# Editing an antibody against a STAS/SEC14 domain protein

The target is a STAS/SEC14 domain-containing protein from Cytophagales.

Target sequence (residues unprefixed): MMVSRPTRIYFENLVGSLLEHPDGYAIVQYNAGKRILTDLQAFLTHASQLLRTRSWNKILADQSAMAPFTEEESTWIKQYWLARSEQPIFGAIVLPEDVFARLSVNNLVSEAESAALTYRVFDNTIDAAAWLHTQS

Starting antibody Fv (heavy chain H:, light chain L:, each numbered sequentially): VH: EVQLVESGGGLVQPGGSLRLSCAASGFTLSSYYMNWVRQAPGKGLEWVGQILSSSPGATTHYAESVKGRFTISRDDSKNSLYLQMNSLKTEDTAVYYCARGPRWVSRSDMYWGQGTTVTVSS VL: DIVMTQTPLSLSVTPGQPASISCKSSQSLRFLYQPDELNWVLQKPGQSPQRLIYEASNRDSGVPDRFSGSGSGTDFTLKISRVEAEDVGVYYCMQTLALLTFGQGTKLEIK

In silico complex, binder last:
Amino acid sequence: MMVSRPTRIYFENLVGSLLEHPDGYAIVQYNAGKRILTDLQAFLTHASQLLRTRSWNKILADQSAMAPFTEEESTWIKQYWLARSEQPIFGAIVLPEDVFARLSVNNLVSEAESAALTYRVFDNTIDAAAWLHTQS
Amino acid sequence: EVQLVESGGGLVQPGGSLRLSCAASGFTLSSYYMNWVRQAPGKGLEWVGQILSSSPGATTHYAESVKGRFTISRDDSKNSLYLQMNSLKTEDTAVYYCARGPRWVSRSDMYWGQGTTVTVSS
Amino acid sequence: DIVMTQTPLSLSVTPGQPASISCKSSQSLRFLYQPDELNWVLQKPGQSPQRLIYEASNRDSGVPDRFSGSGSGTDFTLKISRVEAEDVGVYYCMQTLALLTFGQGTKLEIK
């Protein structure tokens, strides 16, 4: 049996790590702790650049350790990052364990519904990846 | 065979302190968020607080009635959860349970200990 | 804080008859497209609490099929189709959307 190719780090900062998965999707892995808005903007801007450069349309957002999104962060994500509809994307979201972080994601994703994002939520990366595999 | 066993309850005077323990077996405590729930005599269940798994850095949340007086912690090497109770009041008299889960998205089971009794009385 | 309100607070039921318990939450317990975060918990006399129903309508392992949960949003119901002597205890609804909060409890007695 052959060993799977490892993921590669595309970018990382204090917000988290962006990984390239050999099955053709980006992993957006958040660190714990408070964030600086400009670091989050850089992090997510690099995430969209990775998708563009690879012509990928799938993201696994691992938010399991993530602190709640602030109002300022949520506004920027909704109005800038999610509104950048170059092509539809599939997002598997591993939700935060912290209830307040999870509620902040709920509010963000509910308000940002659009034809450009198809999403599902999970409590583990294995099921999240499996769902992404079934998307075209 | 998941088990949770609370201990450390007893009689304490108002203003005193007490530390409860919850020993976990059959699972790795650091992988789950854990709760303390209490029940005053003849009353219903009241959530006291929770501690997240070790991965999120052990963030805690507390009911307003105990905030600032109670502290939840755990010792992963002993697979044990603790409740430090300070500045105790007579209204803190209750049976204290530790409880695992449930996870919000999955069908994971919820487990409760047998409880330990705290009596705050002059 | 999400407030959970149960009615009735006490039930006295003849064995073999149905029982119904209502629970209302102060806000919707829906999280995105997921099932509502409403649970039913039973505490039998002298025992620790045990969960019967999760996600509003799913029975936990080993829970008899005479127990059923229904409802959505803010209004939920637990039904026991045929009450048995072993069903005596206090029933709580419990939300898990934002931390944990319990209803006041409903004491079920056999007449």
């Amino acid at each position: 049996m052959m060993v799977s190719r490892p993921t590669r780090i595309y970018f990382e900062n204090l917000v988290g790590s962006l990984l390239e998965h050999p099955d053709g999707y980006a992993i957006v892995q958040y660190n714990a702790g408070k964030r600086i808005l400009t670091d989050l903007q850089a992090f997510l801007t690099h995430a969209s650049q990775l998708l563009r450069t690879r012509s990928w349309n799938k993201i696994l957002a691992d938010q399991s350790a993530m602190a709640p999104f602030t109002e300022e962060e949520s506004t920027w994500i909704k109005q800038y990052w999610l509104a950048r509809s170059e092509q539809p994307i599939f997002g598997a979201i591993v939700l935060p364990e912290d209830v307040f972080a999870r509620l902040s994601v709920n509010n963000l994703v509910s308000e940002a519904e659009s034809a450009a994002l198809t999403y599902r939520v999970f409590d583990n990366t294995i099921d999240a990846a499996a769902w992404l595999h079934t998307q075209s | 065979e998941v088990q949770l066993v609370e201990s450390g309850g007893g009689l304490v005077q108002p203003g005193g302190s007490l530390r409860l323990s919850c020993a976990a077996s059959g699972f790795t405590l650091s992988s789950y968020y854990m709760n303390w729930v209490r029940q005053a005599p003849g009353k219903g269940l009241e959530w006291v607080g929770q501690i997240l798994s070790s991965s999120p850095g052990a963030t805690t949340h507390y009911a307003e009635s105990v905030k600032g007086r109670f502290t939840i912690s755990r010792d992963d090497s002993k697979n044990s959860l603790y409740l430090q109770m300070n500045s105790l009041k007579t209204e803190d008299t209750a049976v204290y349970y530790c409880a695992r889960g449930p996870r919000w998205v999955s069908r994971s089971d919820m487990y409760w200990g047998q409880g330990t009794t705290v009596t705050v009385s002059s | 804080d999400i407030v959970m309100t149960q009615t009735p607070l006490s039930l006295s039921v003849t064995p073999g008859q149905p029982a119904s318990i209502s629970c209302k939450s102060s806000q919707s317990l829906r999280f995105l497209y997921q099932p509502d975060e409403l649970n039913w918990v039973l505490q039998k006399p002298g025992q620790s609490p045990q969960r019967l129903i999760y996600e509003a309508s799913n029975r936990d392992s080993g829970v008899p099929d005479r127990f059923s949960g229904s409802g959505s949003g803010t209004d939920f119901t637990l039904k026991i189709s045929r009450v048995e002597a072993e069903d005596v205890g206090v029933y709580y609804c419990m939300q898990t959307l934002a931390l944990l909060t319990f209803g006041q409890g409903t004491k079920l007695e056999i007449k």

Every structure here is computed, and every outcome comes from comparing predicted interfaces rather than from measurement.

## Trial 1

The starting antibody, our first template, receives leucine in place of both H:Tyr33, which rests against target Glu97, and H:Pro56, which grazes Ala32 and Glu97. Predicted affinity is lower, so the template stays.

H:Leu33 still meets Glu97, while H:Leu56 reaches Ser64, Ala65 and Glu97. The light chain loses hydrogen bonds to Asn106 and Val121, suggesting that bulk at H:56 shifts the antibody.

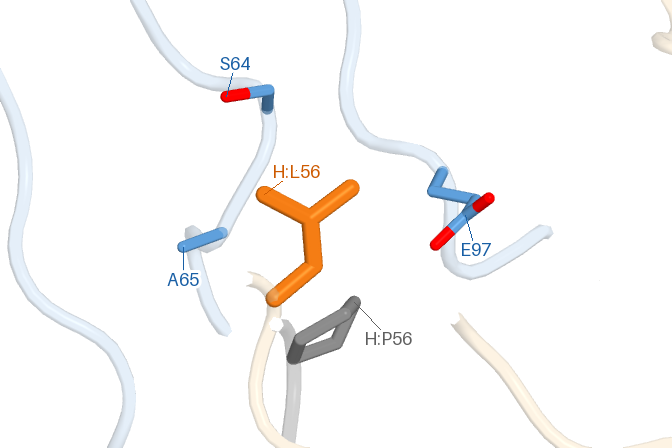
Leucine (orange) in place of H:Pro56 (gray), beside target Ser64, Ala65 and Glu97 (blue). Dashes in these pictures mark polar contacts in a single prediction; only those that persist from model to model count as bonds in the text.

## Trial 2

Serine goes in place of H:Pro56, near Glu97, and tryptophan in place of L:Leu32, which contacts Val109 and hydrogen-bonds to Asn106 through its backbone. Predicted affinity is higher, and this becomes the template.

H:Ser56 hydrogen-bonds to Glu97, while L:Trp32 loses the backbone bond but extends to Tyr119 and Val121. A small hydroxyl suits a carboxylate and a ring suits a hydrophobic patch, so either edit may contribute.

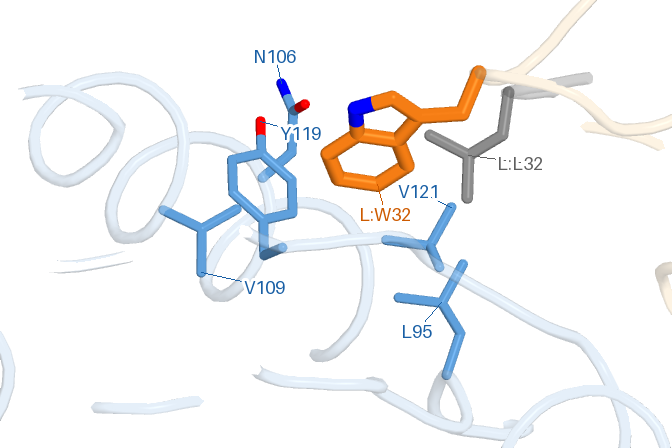
Tryptophan in place of L:Leu32 near Asn106, Val109, Tyr119 and Val121, with the old binder overlaid on the new pose.

## Trial 3

Leucine goes in place of both H:Tyr33, now only brushing Glu97, and L:Phe31, which touches Leu95 and Asn106. The pair gives higher predicted affinity and is carried forward.

H:Leu33 sits more fully against Glu97, and L:Leu31 retains only Asn106. Smaller side chains may settle in better. The same H:Leu33 appears in trial 1, a reminder that a losing pair need not condemn both edits.

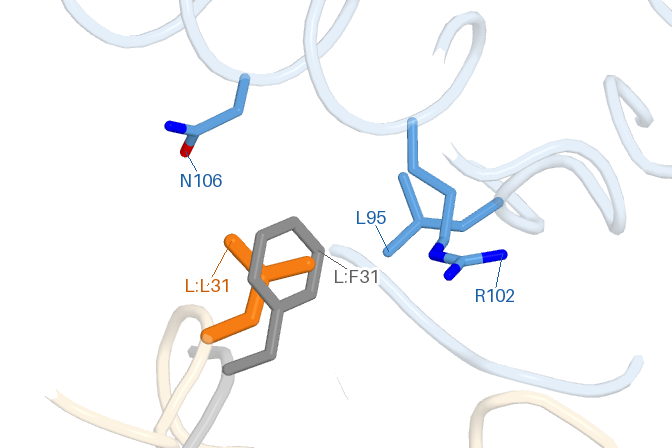
Leucine in place of L:Phe31, near Leu95, Arg102 and Asn106.

## Trial 4

This trial puts arginine in place of H:Ser53, whose backbone and side chain hydrogen-bond to Glu97, and glycine in place of L:Ala98, which skims Val99. Predicted affinity is about the same, and neither is kept.

H:Arg53 forms a salt bridge with Glu97, and L:Gly98 still skims Val99. The bridge may merely compensate for the lost hydroxyl bond.

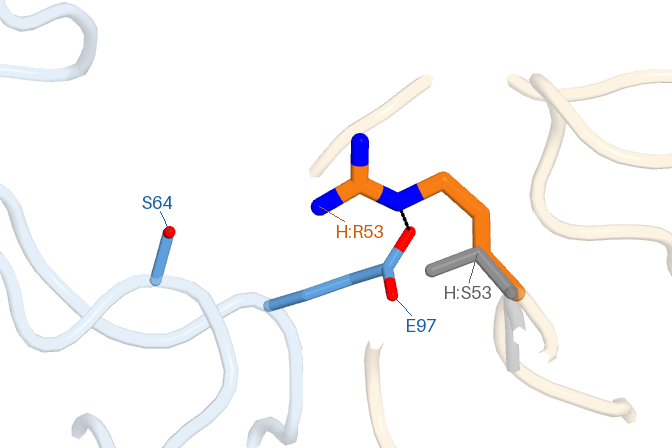
Arginine in place of H:Ser53, beside Ser64 and Glu97.

## Trial 5

Arginine in place of H:Ser53, Glu97's partner, now comes with phenylalanine in place of L:Pro35, which has no stable target contact. Predicted affinity is much lower.

The salt bridge forms again, but L:Phe35 hardly reaches Val121 and L:Leu31 leaves Asn106. Given trial 4, the phenylalanine probably fits poorly in the loop as it currently stands.

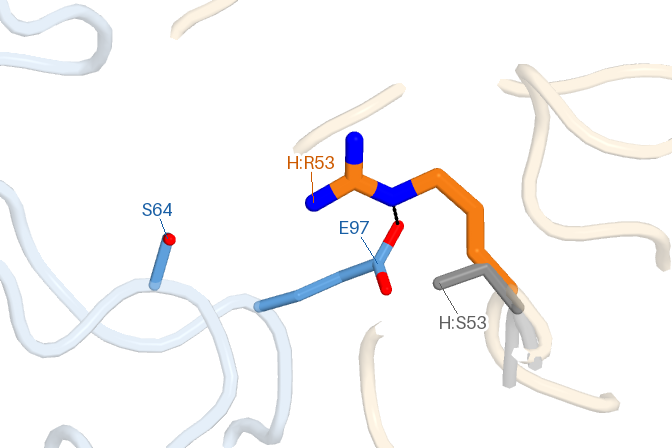
Ser64 and Glu97, with arginine in place of H:Ser53.

## Trial 6

Alanine goes in place of H:Leu33, which lies against Glu97, and tyrosine in place of H:Trp104, which spans Leu95, Arg102 and Asp123. The result is far lower predicted affinity.

H:Ala33 scarcely meets Glu97, and H:Tyr104 contacts only Pro96 and Arg102. Shrinking both residues may leave this region loosely filled.

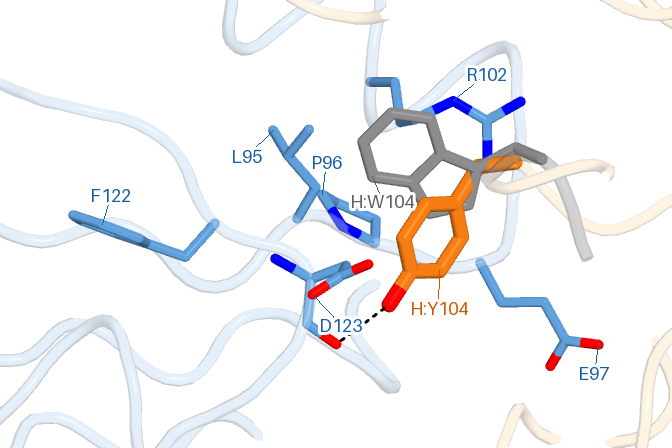
Tyrosine in place of H:Trp104, near Leu95, Pro96, Arg102 and Asp123.

## Trial 7

The edits are proline in place of H:Trp104, which covers Leu95, Arg102 and Asp123, and glycine in place of H:Val105, which touches Asp123. Predicted affinity is essentially unchanged, and the template stays.

H:Pro104 meets Val99 and Arg102, while H:Gly105 makes only faint contact. New light-chain contacts with Leu95 and Leu103 may offset the missing ring.

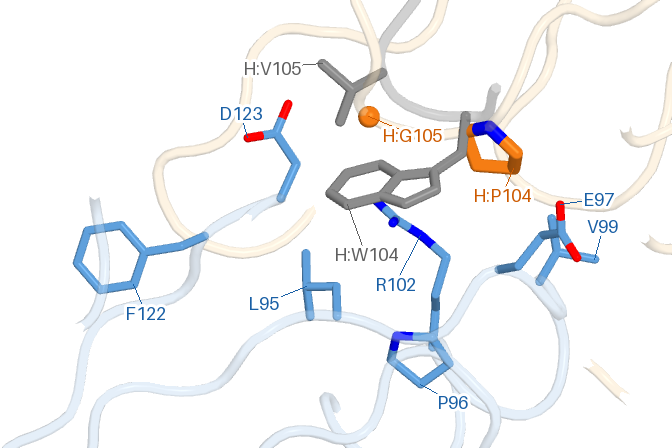
Proline and glycine in place of H:Trp104 and H:Val105, near Val99, Arg102 and Asp123.

## Trial 8

Histidine goes in place of H:Trp104, beside Leu95, Arg102 and Asp123, and arginine in place of L:Leu31, beside Asn106. Predicted affinity is much lower.

The modelled pose is too uncertain for contacts to explain this. Repulsion between L:Arg31 and target Arg102 is only a guess.

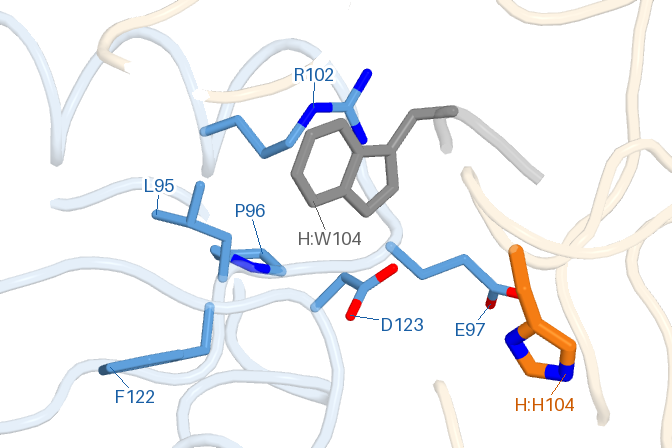
Histidine in place of H:Trp104 near Leu95, Arg102 and Asp123, with the variant overlaid on the template's pose.

## Trial 9

Phenylalanine goes in place of both L:Trp32, which hydrogen-bonds to Asn106 and touches Val109 and Val121, and L:Pro35, which lacks a lasting contact. Predicted affinity is higher, and both edits join the template.

L:Phe32 nestles among Leu95, Val105, Val109 and Val121, its backbone bonding to Asn106. L:Phe35 rests on Val121, and L:Leu31 gains contact with Arg102. The smaller ring at L:32 may give L:Phe35 room that it lacks in trial 5.

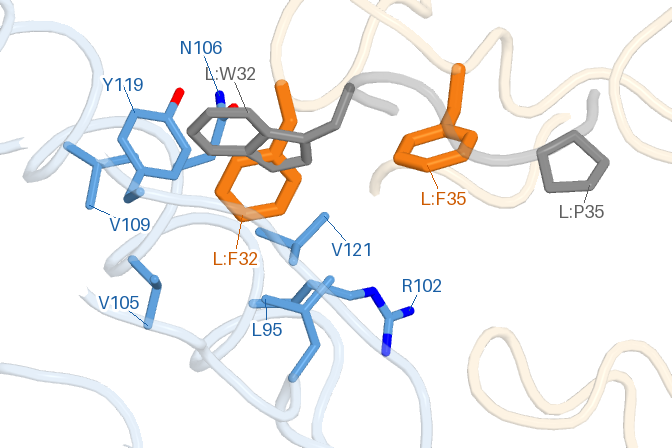
Phenylalanine in place of L:Trp32 and L:Pro35, near Leu95, Val105, Val109 and Val121.

## Trial 10

Next come arginine in place of H:Leu33 and lysine in place of H:Ser53, both partners of Glu97. Predicted affinity is far lower than the template's.

H:Arg33 bonds to Glu97's backbone but lies near the positive Arg102. H:Lys53 loses serine's side-chain bond without forming a salt bridge. Repulsion and the missing bond probably outweigh any attraction to the glutamate.

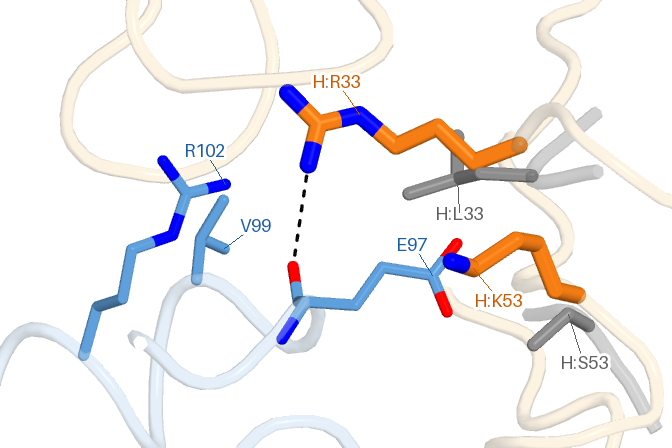
Arginine and lysine in place of H:Leu33 and H:Ser53, near Glu97, Val99 and Arg102.

## Trial 11

Methionine goes in place of H:Gln50, which brushes Val99, and tyrosine in place of L:Phe32, seated among Leu95, Val105, Val109 and Val121. This variant has much lower predicted affinity.

H:Met50 makes no persistent contact. L:Tyr32 keeps its seat and bonds to Arg102's backbone, but its neighbours lose contact with Arg102 and Ser110. Accommodating the hydroxyl may disturb the loop, though methionine could share the blame.

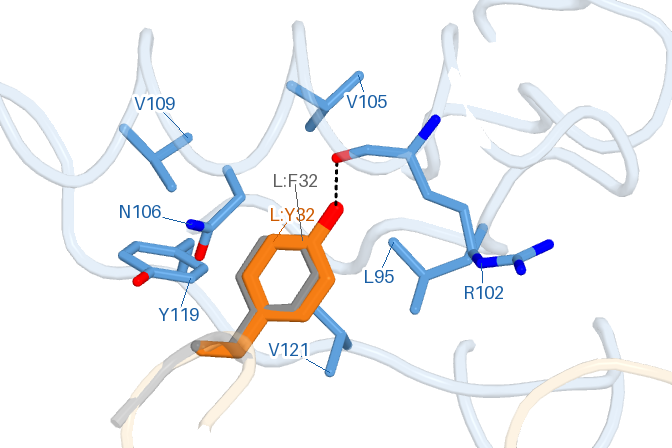
Tyrosine in place of L:Phe32, near Leu95, Arg102, Val105 and Val121.

## Trial 12

This trial puts histidine in place of H:Ser56, hydrogen-bonded to Glu97, and phenylalanine in place of L:Leu99, which contacts Val99 and Phe100. Predicted affinity comes out far lower.

Both retain their partners, H:His56 also reaches Ser64 and Ala65, and L:Leu31 loses Arg102. Either larger side chain may crowd its site.

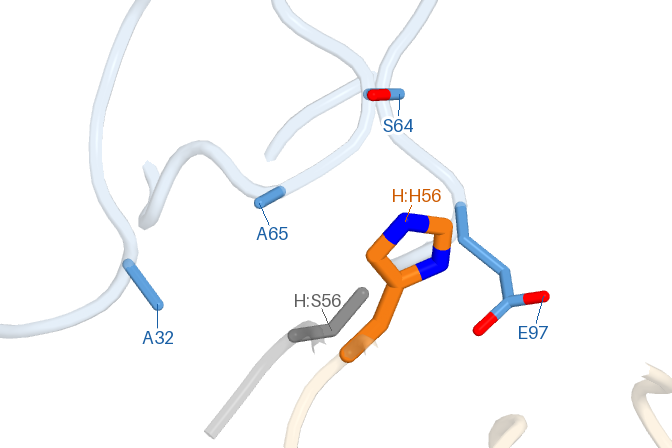
Histidine in place of H:Ser56, beside Ser64, Ala65 and Glu97.

## Trial 13

Glycine goes in place of H:Val105, against Asp123, and leucine in place of L:Phe32, in the hydrophobic patch around Val109. Predicted affinity stays about level, and neither is adopted.

H:Gly105 only grazes Asp123, and L:Leu32 loses target Val105. A salt bridge from H:Arg103 to Glu97 and a backbone bond from H:Ser106 to Asp123 may compensate.

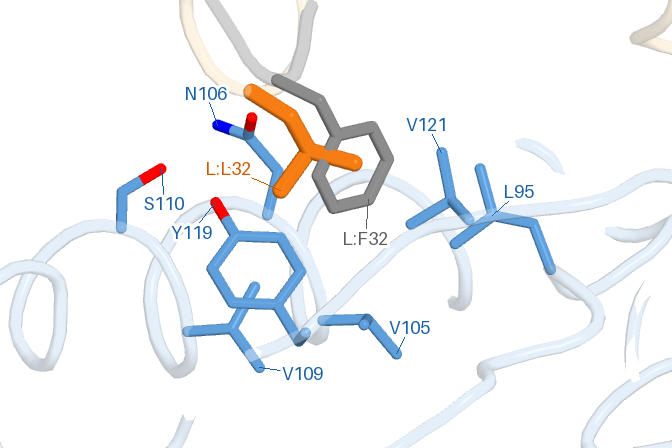
Leucine in place of L:Phe32, near Leu95, Val105, Val109 and Val121.

## Trial 14

The edits are asparagine in place of H:Leu33, against Glu97, and tyrosine in place of L:Leu99, against Val99 and Phe100. Together they give much lower predicted affinity.

H:Asn33 and H:Arg103 engage Glu97, but H:Ser53 and H:Ser56 lose their bonds to it, and L:Tyr99 loses Phe100. The new polar contacts seem a poor exchange.

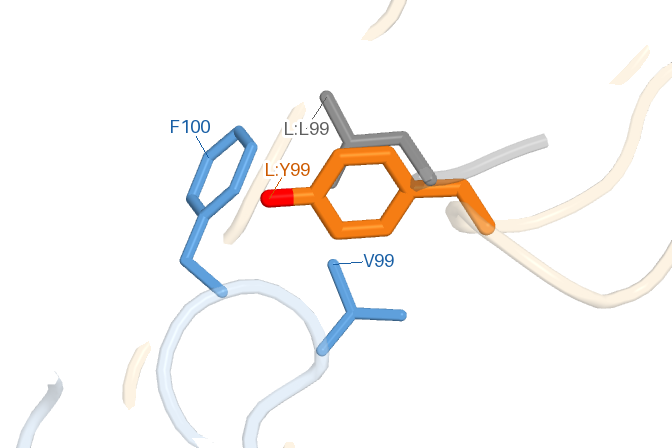
Tyrosine in place of L:Leu99, beside Val99 and Phe100.

## Trial 15

Threonine goes in place of H:Ser56, bonded to Glu97, and proline in place of L:Leu97, which leans on Leu103. Predicted affinity is lower by a wide margin.

H:Thr56 keeps the bond and touches Ala65, while L:Pro97 only skims Val99 and Leu103. Lost hydrophobic contact, or crowding by threonine's methyl group, could be responsible.

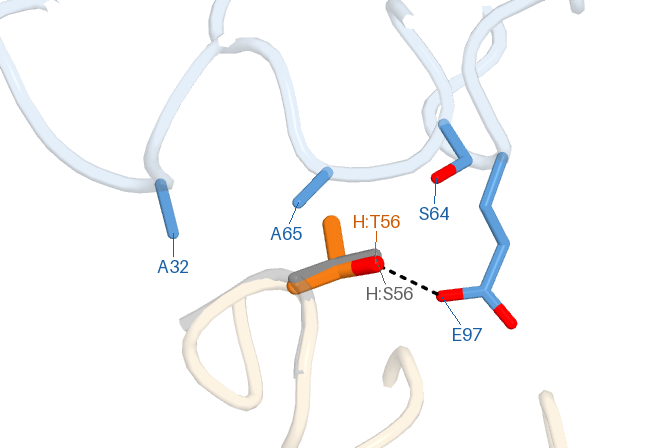
Threonine in place of H:Ser56, beside Ala65 and Glu97.

## Trial 16

Proline goes in place of H:Trp104, now touching Leu95, Arg102, Phe122 and Asp123, and leucine in place of L:Phe32, in the patch around Val109. Predicted affinity is much lower.

H:Pro104 loses Phe122 and Asp123, and L:Leu32 loses Leu95. Each edit is tolerated earlier alongside H:Gly105, so the cost may come from removing both rings or from lacking that flexible glycine.

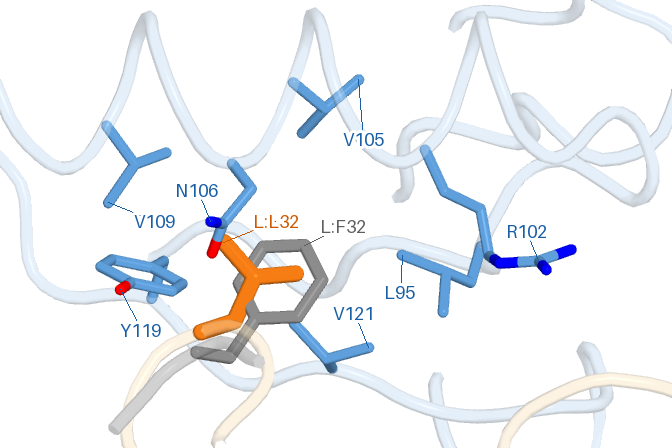
Leucine in place of L:Phe32, near Leu95, Arg102, Val109 and Val121.

## Trial 17

Isoleucine goes in place of both H:Ser56, bonded to Glu97, and L:Leu99, against Val99 and Phe100. Far lower predicted affinity results.

H:Ile56 touches Ala65 and Glu97 without the hydrogen bond, and L:Ile99 loses Val99. The missing hydroxyl and the altered branching may both matter.

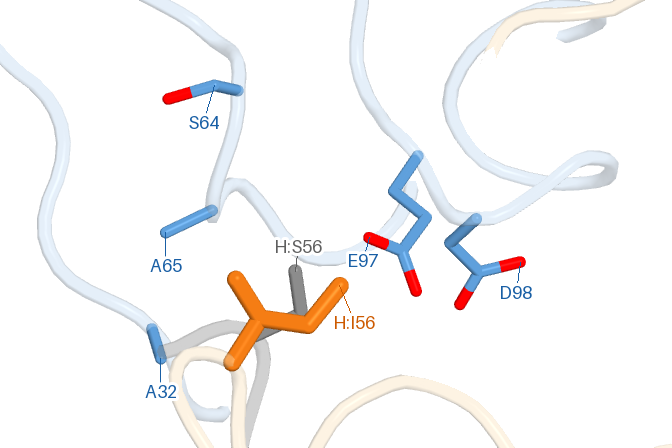
Isoleucine in place of H:Ser56, near Ala65, Glu97 and Asp98.

## What this target wants

The best design is the template from trial 9, carrying H:Leu33, H:Ser56, L:Leu31, L:Phe32 and L:Phe35. Its interface is confidently modelled, and its predicted affinity is much higher than the starting antibody's.

Final sequence: VH: EVQLVESGGGLVQPGGSLRLSCAASGFTLSSYLMNWVRQAPGKGLEWVGQILSSSSGATTHYAESVKGRFTISRDDSKNSLYLQMNSLKTEDTAVYYCARGPRWVSRSDMYWGQGTTVTVSS VL: DIVMTQTPLSLSVTPGQPASISCKSSQSLRLFYQFDELNWVLQKPGQSPQRLIYEASNRDSGVPDRFSGSGSGTDFTLKISRVEAEDVGVYYCMQTLALLTFGQGTKLEIK

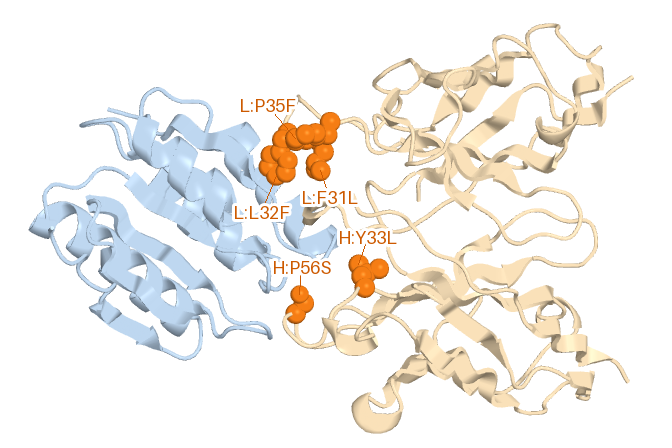
The final complex, with the target pale blue, the binder pale orange and side chains that differ from the start as orange spheres.

Because edits come in pairs, preferences at single positions are inferences. Around target Glu97, the predictions favor small hydrogen-bond donors, H:Ser53 and H:Ser56, with leucine at H:33. The unedited H:Leu52 and H:His61 engage neighbouring Asp98.

On the hydrophobic patch of Leu95, Val105, Val109 and Val121, they favor phenylalanine at L:32 paired with L:Phe35, and L:Leu31 alongside. Leucines at L:97 and L:99 suit Leu103, Val99 and Phe100. H:Trp104 covers Leu95, Arg102, Phe122 and Asp123, and its replacement is tolerated only as proline beside H:Gly105.

The predictions argue against anything larger than serine at H:56, tiny or polar replacements for H:Leu33, tyrosine at L:32, changes to L:Leu97 or L:Leu99, and combining L:Trp32 with L:Phe35. Overall, they favor a close fit that preserves neighbouring contacts over added charge or bulk.